# Substitutions in a minibinder against a bacterial helix-turn-helix protein

The target is a bacterial HTH cro/C1-type domain-containing protein, and the sequence used here may represent a single domain of it. The binding site spans helices and adjoining loops, with both hydrophobic and charged side chains.

Target sequence: MKNKLQQFREILGLTQEQLGKLVGVSRQAINAIETEKFEPYIWLAYEIAKVFRSNIEEVFLFEESERKSRSEQSRGVI

Starting minibinder, 92 residues: SEEEALLRRFERALASGDDEEVERLFQEFERRHDRAFRRFFGKRFSRGEFLNDPKVRKEAKKTPEYREFMRINRLFNEARIAYLERQAALQQ

This is the structural model for those sequences.
Amino acid sequence: MKNKLQQFREILGLTQEQLGKLVGVSRQAINAIETEKFEPYIWLAYEIAKVFRSNIEEVFLFEESERKSRSEQSRGVI
Amino acid sequence: SEEEALLRRFERALASGDDEEVERLFQEFERRHDRAFRRFFGKRFSRGEFLNDPKVRKEAKKTPEYREFMRINRLFNEARIAYLERQAALQQ
Repeated sequence: MKNKLQQFREILGLTQEQLGKLVGVSRQAINAIETEKFEPYIWLAYEIAKVFRSNIEEVFLFEESERKSRSEQSRGVI
Repeated sequence: SEEEALLRRFERALASGDDEEVERLFQEFERRHDRAFRRFFGKRFSRGEFLNDPKVRKEAKKTPEYREFMRINRLFNEARIAYLERQAALQQ
């Protein structure tokens, strides 16, 4: 999942460790999200967005291509 | 600065276990953070513009309000982390 987490975090002068402490996860979890290796579930995404006084969609990008791809996957082969 | 002194008072209240003082000082930090946020954002650009537009960010960084906000934001994040760690410990 594409996101602006690293951008917003660095602009506001937060380390990965500090953000992790603010939202109750490890530094490694923050790094995995920033590098798109892990997709946070909705409550974690909400807590992260609150740190930036932002909405979830400002931080986590719901790309039209992702939406189209997910729709195609859900149609499935029966 | 007043916010640096506030942080030291907050740290002392945490160490002494003075729960009423901890809550009072944290609320004061929240108020100061909100004021700095409103002084910096909202007149010429939004928070979203600052975070997303490098041209807006370049101009905003020239203002004394930027320096003030960033200083207070850093101190508030330190206080907030310490506060959350205390709240977690109290739930044990």

All structures and binding changes described here come from a computational model that assesses predicted interfaces, not from measurement.

In the starting complex, binder helix 2 meets the target's loop residue Arg53. Helix 3 lies against target Phe8, Ile11 and Leu12, with polar links to target Lys4, Ser54 and Glu58. Helix 5 runs from target Leu12 and Leu14 to target Gln18, Lys21 and Leu22.

Each trial modifies the template, meaning the best design so far, and is compared with it. Residues belong to the binder unless identified as the target's.

## Trial 1: Tyrosine in place of Phe50

With tyrosine in place of Phe50, predicted binding goes down sharply. Either ring at this helix 3 position rests on target Ile11, but in the variant Phe37 and Arg47 lose contact with target Arg53. The added hydroxyl may be awkward to accommodate on a hydrophobic surface, disturbing the fit nearby. The starting design remains the template.

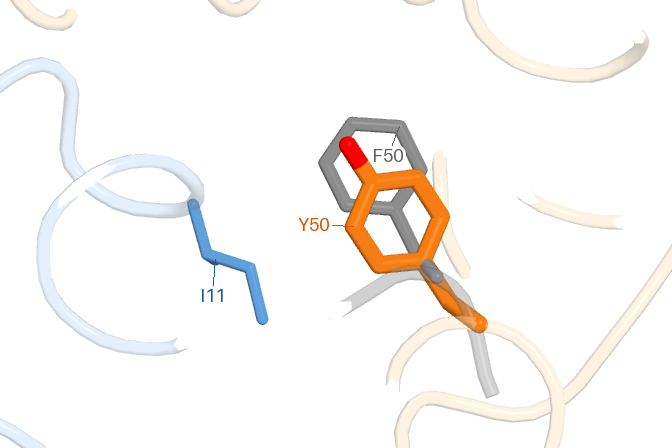
Tyrosine (orange) in place of Phe50 (gray), with target Ile11 (blue) and the old binder laid onto the new pose. Each close-up shows one of several predicted models, with close polar atoms joined by dashes; only those that persist from model to model count as bonds in the text.

## Trial 2: Leucine in place of Phe69

The predicted effect of leucine in place of Phe69 is strongly negative. On helix 5, phenylalanine only grazes target Leu12, and leucine instead brushes target Ile11. The binder shifts, and Phe37 and Arg47 again let go of target Arg53. The ring may help position the helices despite its marginal contact, and Phe69 stays.

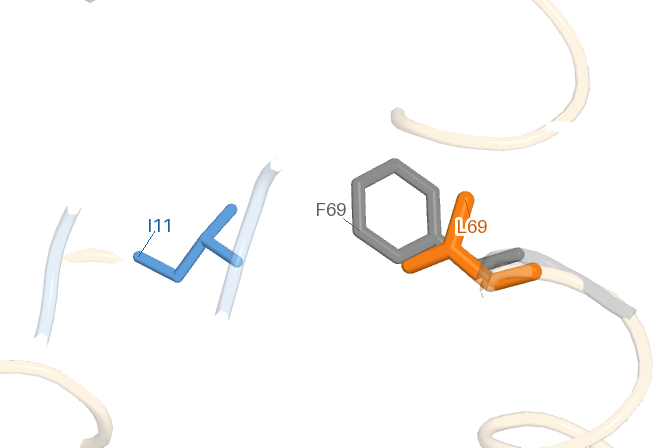
Leucine in place of Phe69 near target Ile11, with the old binder laid onto the new pose.

## Trial 3: Aspartate in place of Asn52

Aspartate in place of Asn52 is predicted to strongly disfavor complex formation. The helix 3 asparagine hydrogen-bonds to target Lys4 and lies against target Phe8. Aspartate might seem a good partner for lysine, but the variant has no reliably modelled position on the target. A cost of placing charge beside the aromatic ring is therefore only a conjecture. Asn52 is retained.

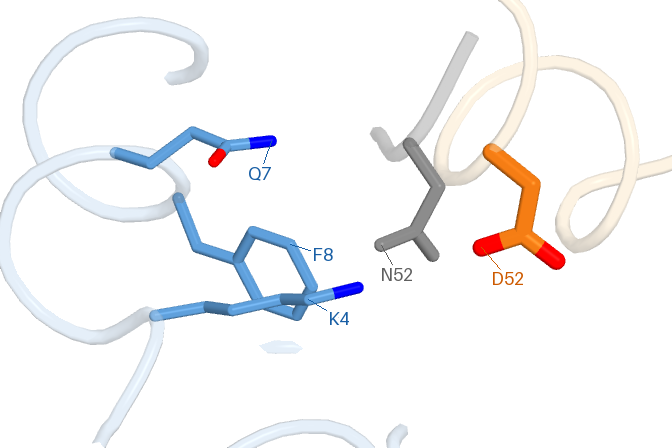
Aspartate in place of Asn52, laid onto the earlier design's pose, with target Lys4, Gln7 and Phe8.

## Trial 4: Tyrosine in place of His33

With tyrosine in place of His33, predicted binding stays about where it was. This helix 2 position trades a hydrogen bond to target Arg53 for packing against it, while Asn73 gains a hydrogen bond to the backbone of target Leu12. These changes may roughly cancel. The template keeps histidine.

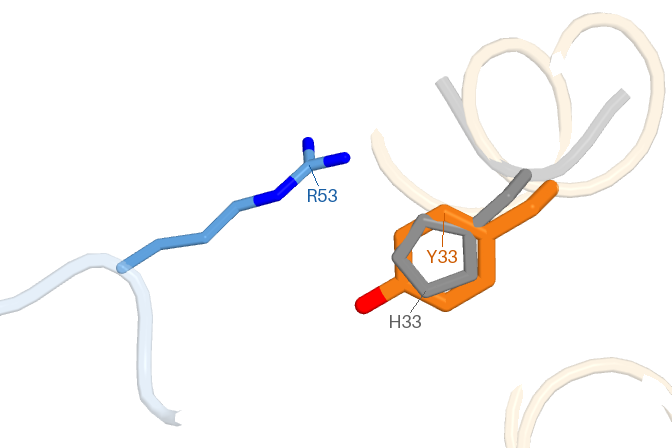
Tyrosine in place of His33, with target Arg53.

## Trial 5: Alanine in place of Glu20 and isoleucine in place of Leu51

The computed effect of alanine in place of Glu20 together with isoleucine in place of Leu51 is negative. Position 20, on helix 2, has no lasting target contact in either form. Leu51, on helix 3, packs against target Phe8, Ile11 and Leu12 and makes a backbone hydrogen bond to target Gln7. Isoleucine lacks that bond and rests on target Lys4, Gln7 and Phe8.

Branching closer to the backbone may suit this patch less well, although the two substitutions cannot be separated here. Neither is carried forward.

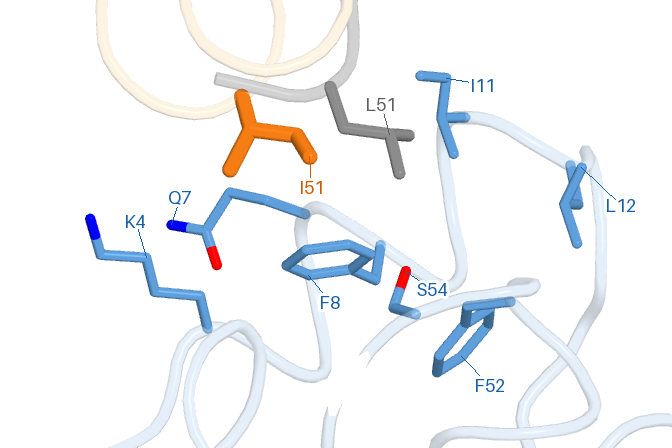
Isoleucine in place of Leu51, with target residues including Lys4, Gln7, Phe8, Ile11 and Leu12.

## Trial 6: Tyrosine in place of Ile81

Tyrosine in place of Ile81 is expected to disfavor complex formation by a wide margin. Isoleucine on helix 5 sits among target Gln18, Lys21 and Leu22, whereas the variant cannot be placed with confidence. The long aromatic side chain may be too bulky for this spot. The template is unchanged.

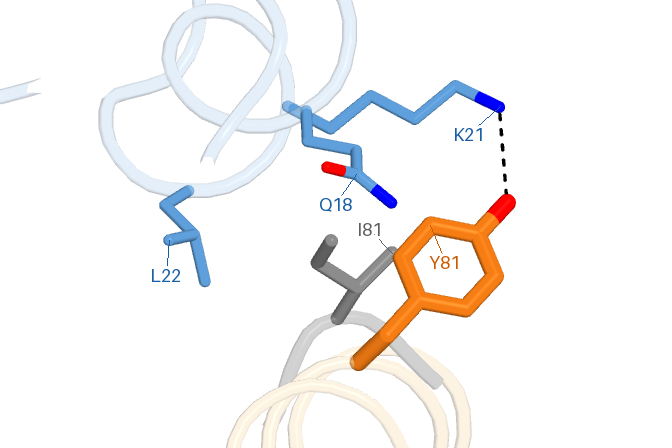
Tyrosine in place of Ile81, with target Gln18, Lys21 and Leu22.

## Trial 7: Isoleucine in place of Leu51 and valine in place of Ile81

With isoleucine in place of Leu51 and valine in place of Ile81, modelled binding goes down steeply. Ile51 touches target Lys4, Gln7, Phe8 and Ile11, but lacks leucine's hydrogen bond and its reach to target Leu12. Val81 keeps target Lys21 and Leu22 while losing target Gln18. Small packing defects on separate helices may add up, though their shares are unknown. Both substitutions are dropped.

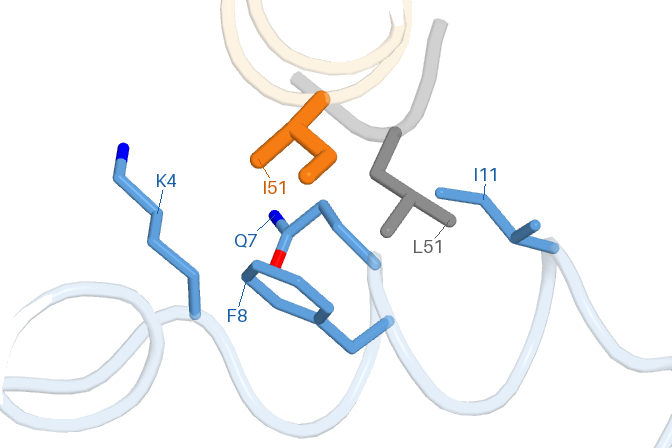
Isoleucine in place of Leu51, with target Lys4, Gln7, Phe8 and Ile11 and the old binder laid onto the new pose.

## Trial 8: Glutamate in place of His33

The effect of glutamate in place of His33 on predicted binding is severely negative. Histidine hydrogen-bonds to target Arg53, and glutamate could in principle form a salt bridge there, but no dependable arrangement of the complex emerges. With Glu30 and Asp34 nearby, another acid may crowd negative charge onto helix 2, which histidine and tyrosine avoid. His33 stays.

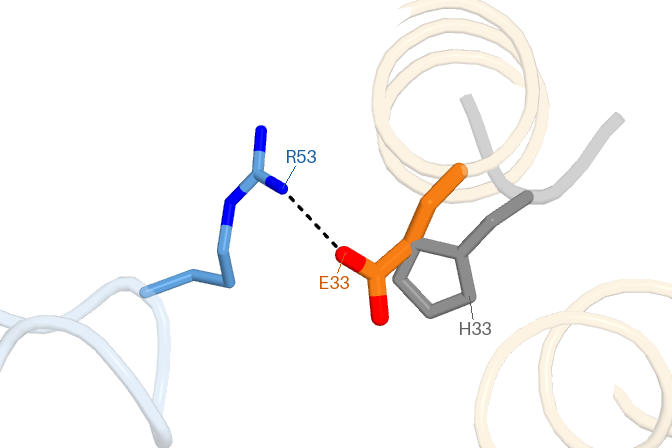
Glutamate in place of His33, with target Arg53.

## Trial 9: Tryptophan in place of Tyr66 and alanine in place of Leu84

Tryptophan in place of Tyr66, combined with alanine in place of Leu84, is predicted to favor complex formation. Both lie on helix 5. Tyr66 has no persistent target contact, whereas tryptophan reaches target Ile11. Alanine, like leucine, touches target Leu22.

Elsewhere, Glu30 gains a backbone hydrogen bond to target Arg53, and His33 and Asp34 pack against that arginine, while Arg47 loses contacts with target Arg53 and Ser54. The larger ring plausibly extends the hydrophobic interface, but neither substitution can take the credit alone. Both enter the new template.

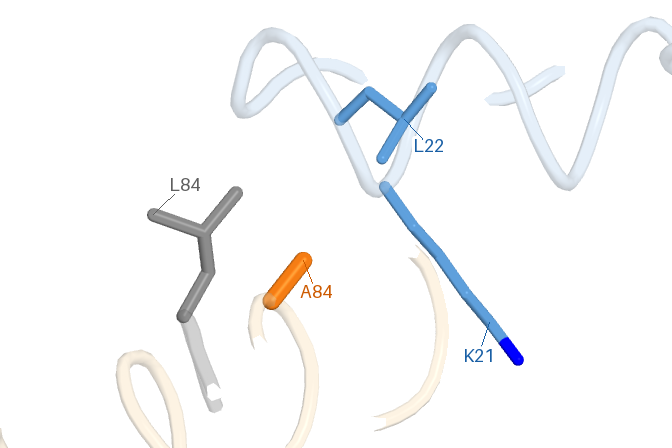
Alanine in place of Leu84, with target Lys21 and Leu22.

## Trial 10: Valine in place of Ile81

With valine in place of Ile81, predicted binding goes down. In this template, isoleucine contacts target Gln18 and Leu22, and valine retains only the glutamine. Taken with the tyrosine trial, this suggests a need for an intermediate size, long enough to reach the leucine without crowding. Ile81 is kept.

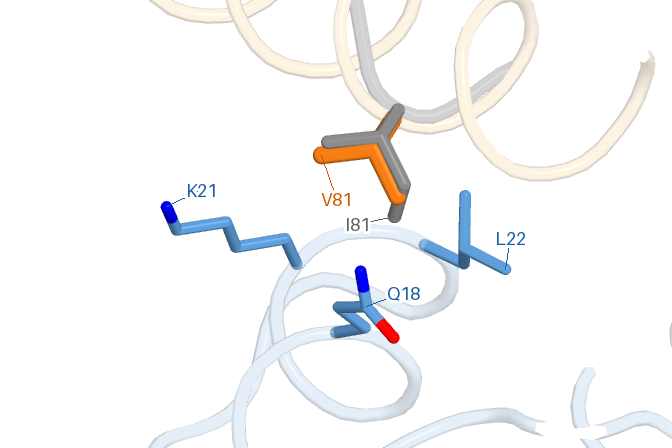
Valine in place of Ile81, with target Gln18, Lys21 and Leu22.

## Trial 11: Aspartate in place of Phe26

The modelled effect of aspartate in place of Phe26 is strongly negative. Neither residue at this helix 2 position holds a steady target contact, so direct interactions do not explain the result. Asp34 loses its packing against target Arg53, and Ala84 against target Leu22, perhaps because a charge replacing a hydrophobic ring unsettles the binder's own fold. Phe26 remains.

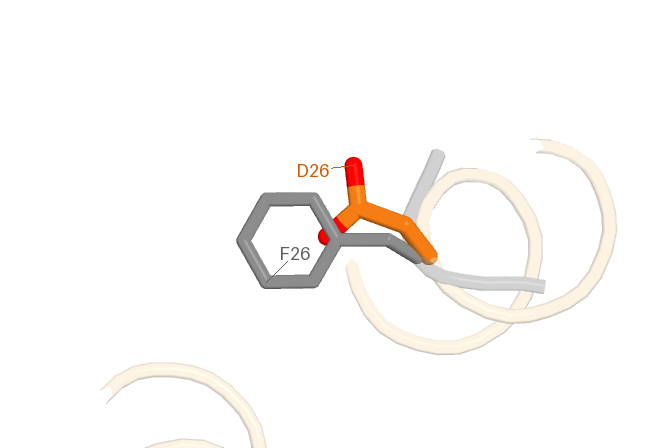
Aspartate in place of Phe26, with no target residue close enough to be drawn.

## Trial 12: Arginine in place of Gly48

Arginine in place of Gly48 is expected to leave complex formation essentially unaffected. Neither residue consistently engages the target from this helix 3 position, although neighboring Arg47 regains a hydrogen bond to target Ser54. The new side chain may simply extend into solvent. It is not carried forward.

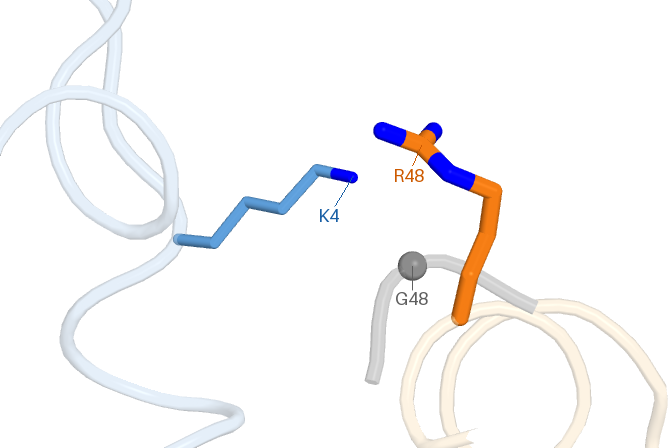
Arginine in place of Gly48, with target Lys4.

## Trial 13: Methionine in place of Phe50 and isoleucine in place of Ala84

With methionine in place of Phe50 and isoleucine in place of Ala84, computed binding goes down. Methionine only skims target Ile11, where phenylalanine packs against it, and isoleucine preserves the contact with target Leu22. Hydrogen bonds from Glu30 to target Arg53 and from Asn73 to target Leu12 disappear. A flexible chain may be a poor substitute for the ring, but added bulk at position 84 could also contribute. Neither is adopted.

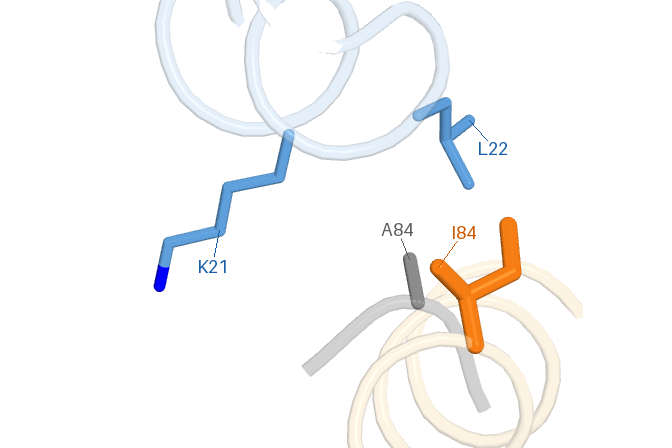
Isoleucine in place of Ala84, with target Lys21 and Leu22.

## Trial 14: Valine in place of Phe50 and lysine in place of Ala84

The joint effect of valine in place of Phe50 and lysine in place of Ala84 on predicted binding is negative. The positions keep their respective partners, target Ile11 and Leu22, so these contacts alone give no explanation. Elsewhere, despite some new contacts, Glu30 and Phe37 lose target Arg53, and Phe69 loses target Leu12. Removing the ring or placing positive charge near target Lys21 could be responsible. The template stands.

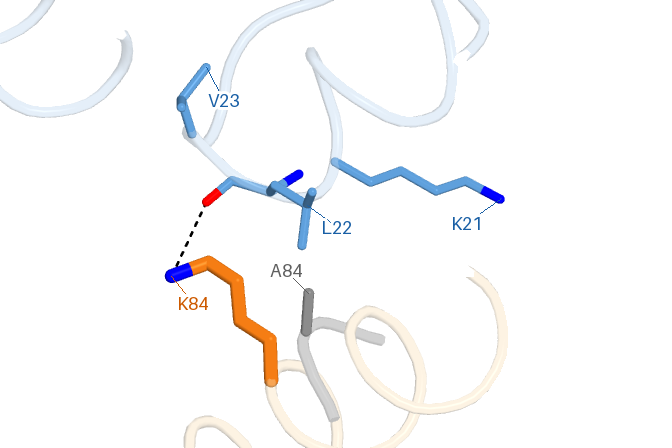
Lysine in place of Ala84, with target Lys21, Leu22 and Val23.

## Trial 15: Lysine in place of Arg47

Lysine in place of Arg47 is predicted to favor complex formation. In the template, this helix 3 arginine makes only a salt bridge to target Glu58. Lysine keeps the bridge and adds hydrogen bonds to target Ser54 and the backbone of target Arg53. Its compact charged tip apparently fits among these partners more readily than arginine's broad guanidinium group. Lys47 joins the template.

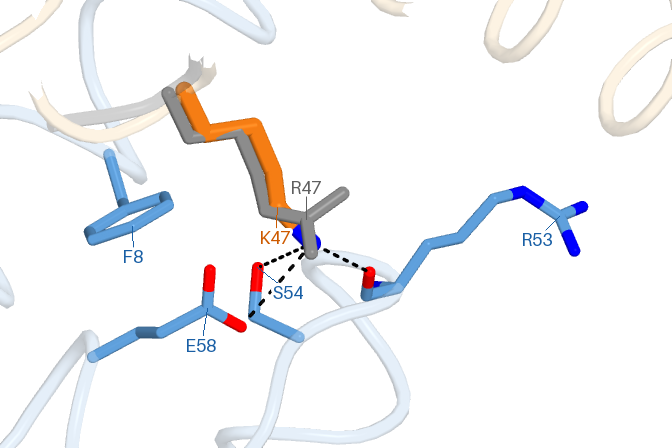
Lysine in place of Arg47, with target Phe8, Arg53, Ser54 and Glu58.

## Trial 16: Glutamine in place of Asn73

With glutamine in place of Asn73, predicted binding falls sharply. Both amides pack against target Leu12 from helix 5, but the hydrogen bond moves from the backbone of target Leu12 to that of target Ile11. New polar contacts appear, including a salt bridge from Lys61 to target Glu10, while Glu30 and His33 lose target Arg53. The extra methylene group may alter how the binder sits, at the expense of helix 2. Asn73 is retained.

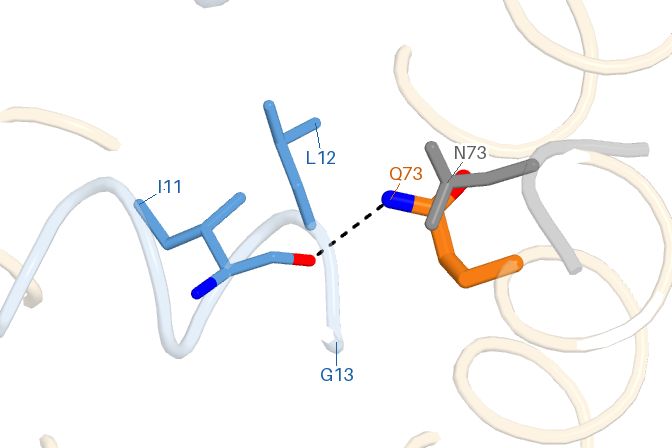
Glutamine in place of Asn73, with target Ile11, Leu12 and Gly13.

## Trial 17: Aspartate in place of Phe26 and phenylalanine in place of Glu30

The computed effect of aspartate in place of Phe26 with phenylalanine in place of Glu30 is strongly negative. On helix 2, position 30 exchanges its backbone hydrogen bond to target Arg53 for packing, and position 26 still has no steady target contact. Asp34 and Ala84 lose the same packing as with Asp26 alone, suggesting that the aspartate could account for the decline. Neither substitution is kept.

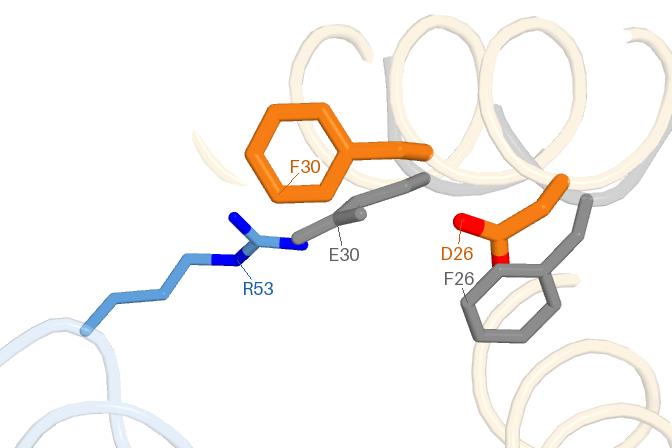
Phenylalanine in place of Glu30 and aspartate in place of Phe26, with target Arg53.

## The resulting design

The best design carries lysine in place of Arg47, tryptophan in place of Tyr66 and alanine in place of Leu84. It is predicted to bind better than the starting design, and its interface is modelled with confidence.

Final sequence: SEEEALLRRFERALASGDDEEVERLFQEFERRHDRAFRRFFGKRFSKGEFLNDPKVRKEAKKTPEWREFMRINRLFNEARIAYAERQAALQQ

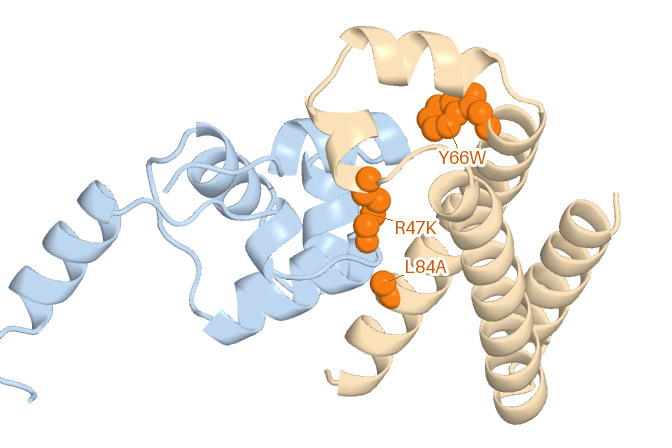
The whole final complex, with the target pale blue, the binder pale orange and the side chains that differ from the start as orange spheres.

## What this target wants from a binder

The predictions favor hydrophobic cover over target Phe8, Ile11 and Leu12, supplied by leucine at 51 and aromatic rings at 50, 66 and 69. Near target Leu22 they favor isoleucine at 81 over valine or tyrosine. Tryptophan at 66 and alanine at 84 are supported only as a pair.

Around this patch, they favor polar groups of the appropriate length: lysine at 47 for target Arg53, Ser54 and Glu58, asparagine at 52 for target Lys4, and asparagine at 73 for the backbone of target Leu12. Glu30, His33, Asp34 and Phe37 surround target Arg53, with tyrosine tolerated at 33. Glu85, which is not varied, pairs with target Lys21.

The predictions argue against acidic residues at 26, 33 and 52, and against seemingly conservative changes to tyrosine at 50, leucine at 69 or glutamine at 73. They also favor keeping Phe26, which may support the interface without forming part of it.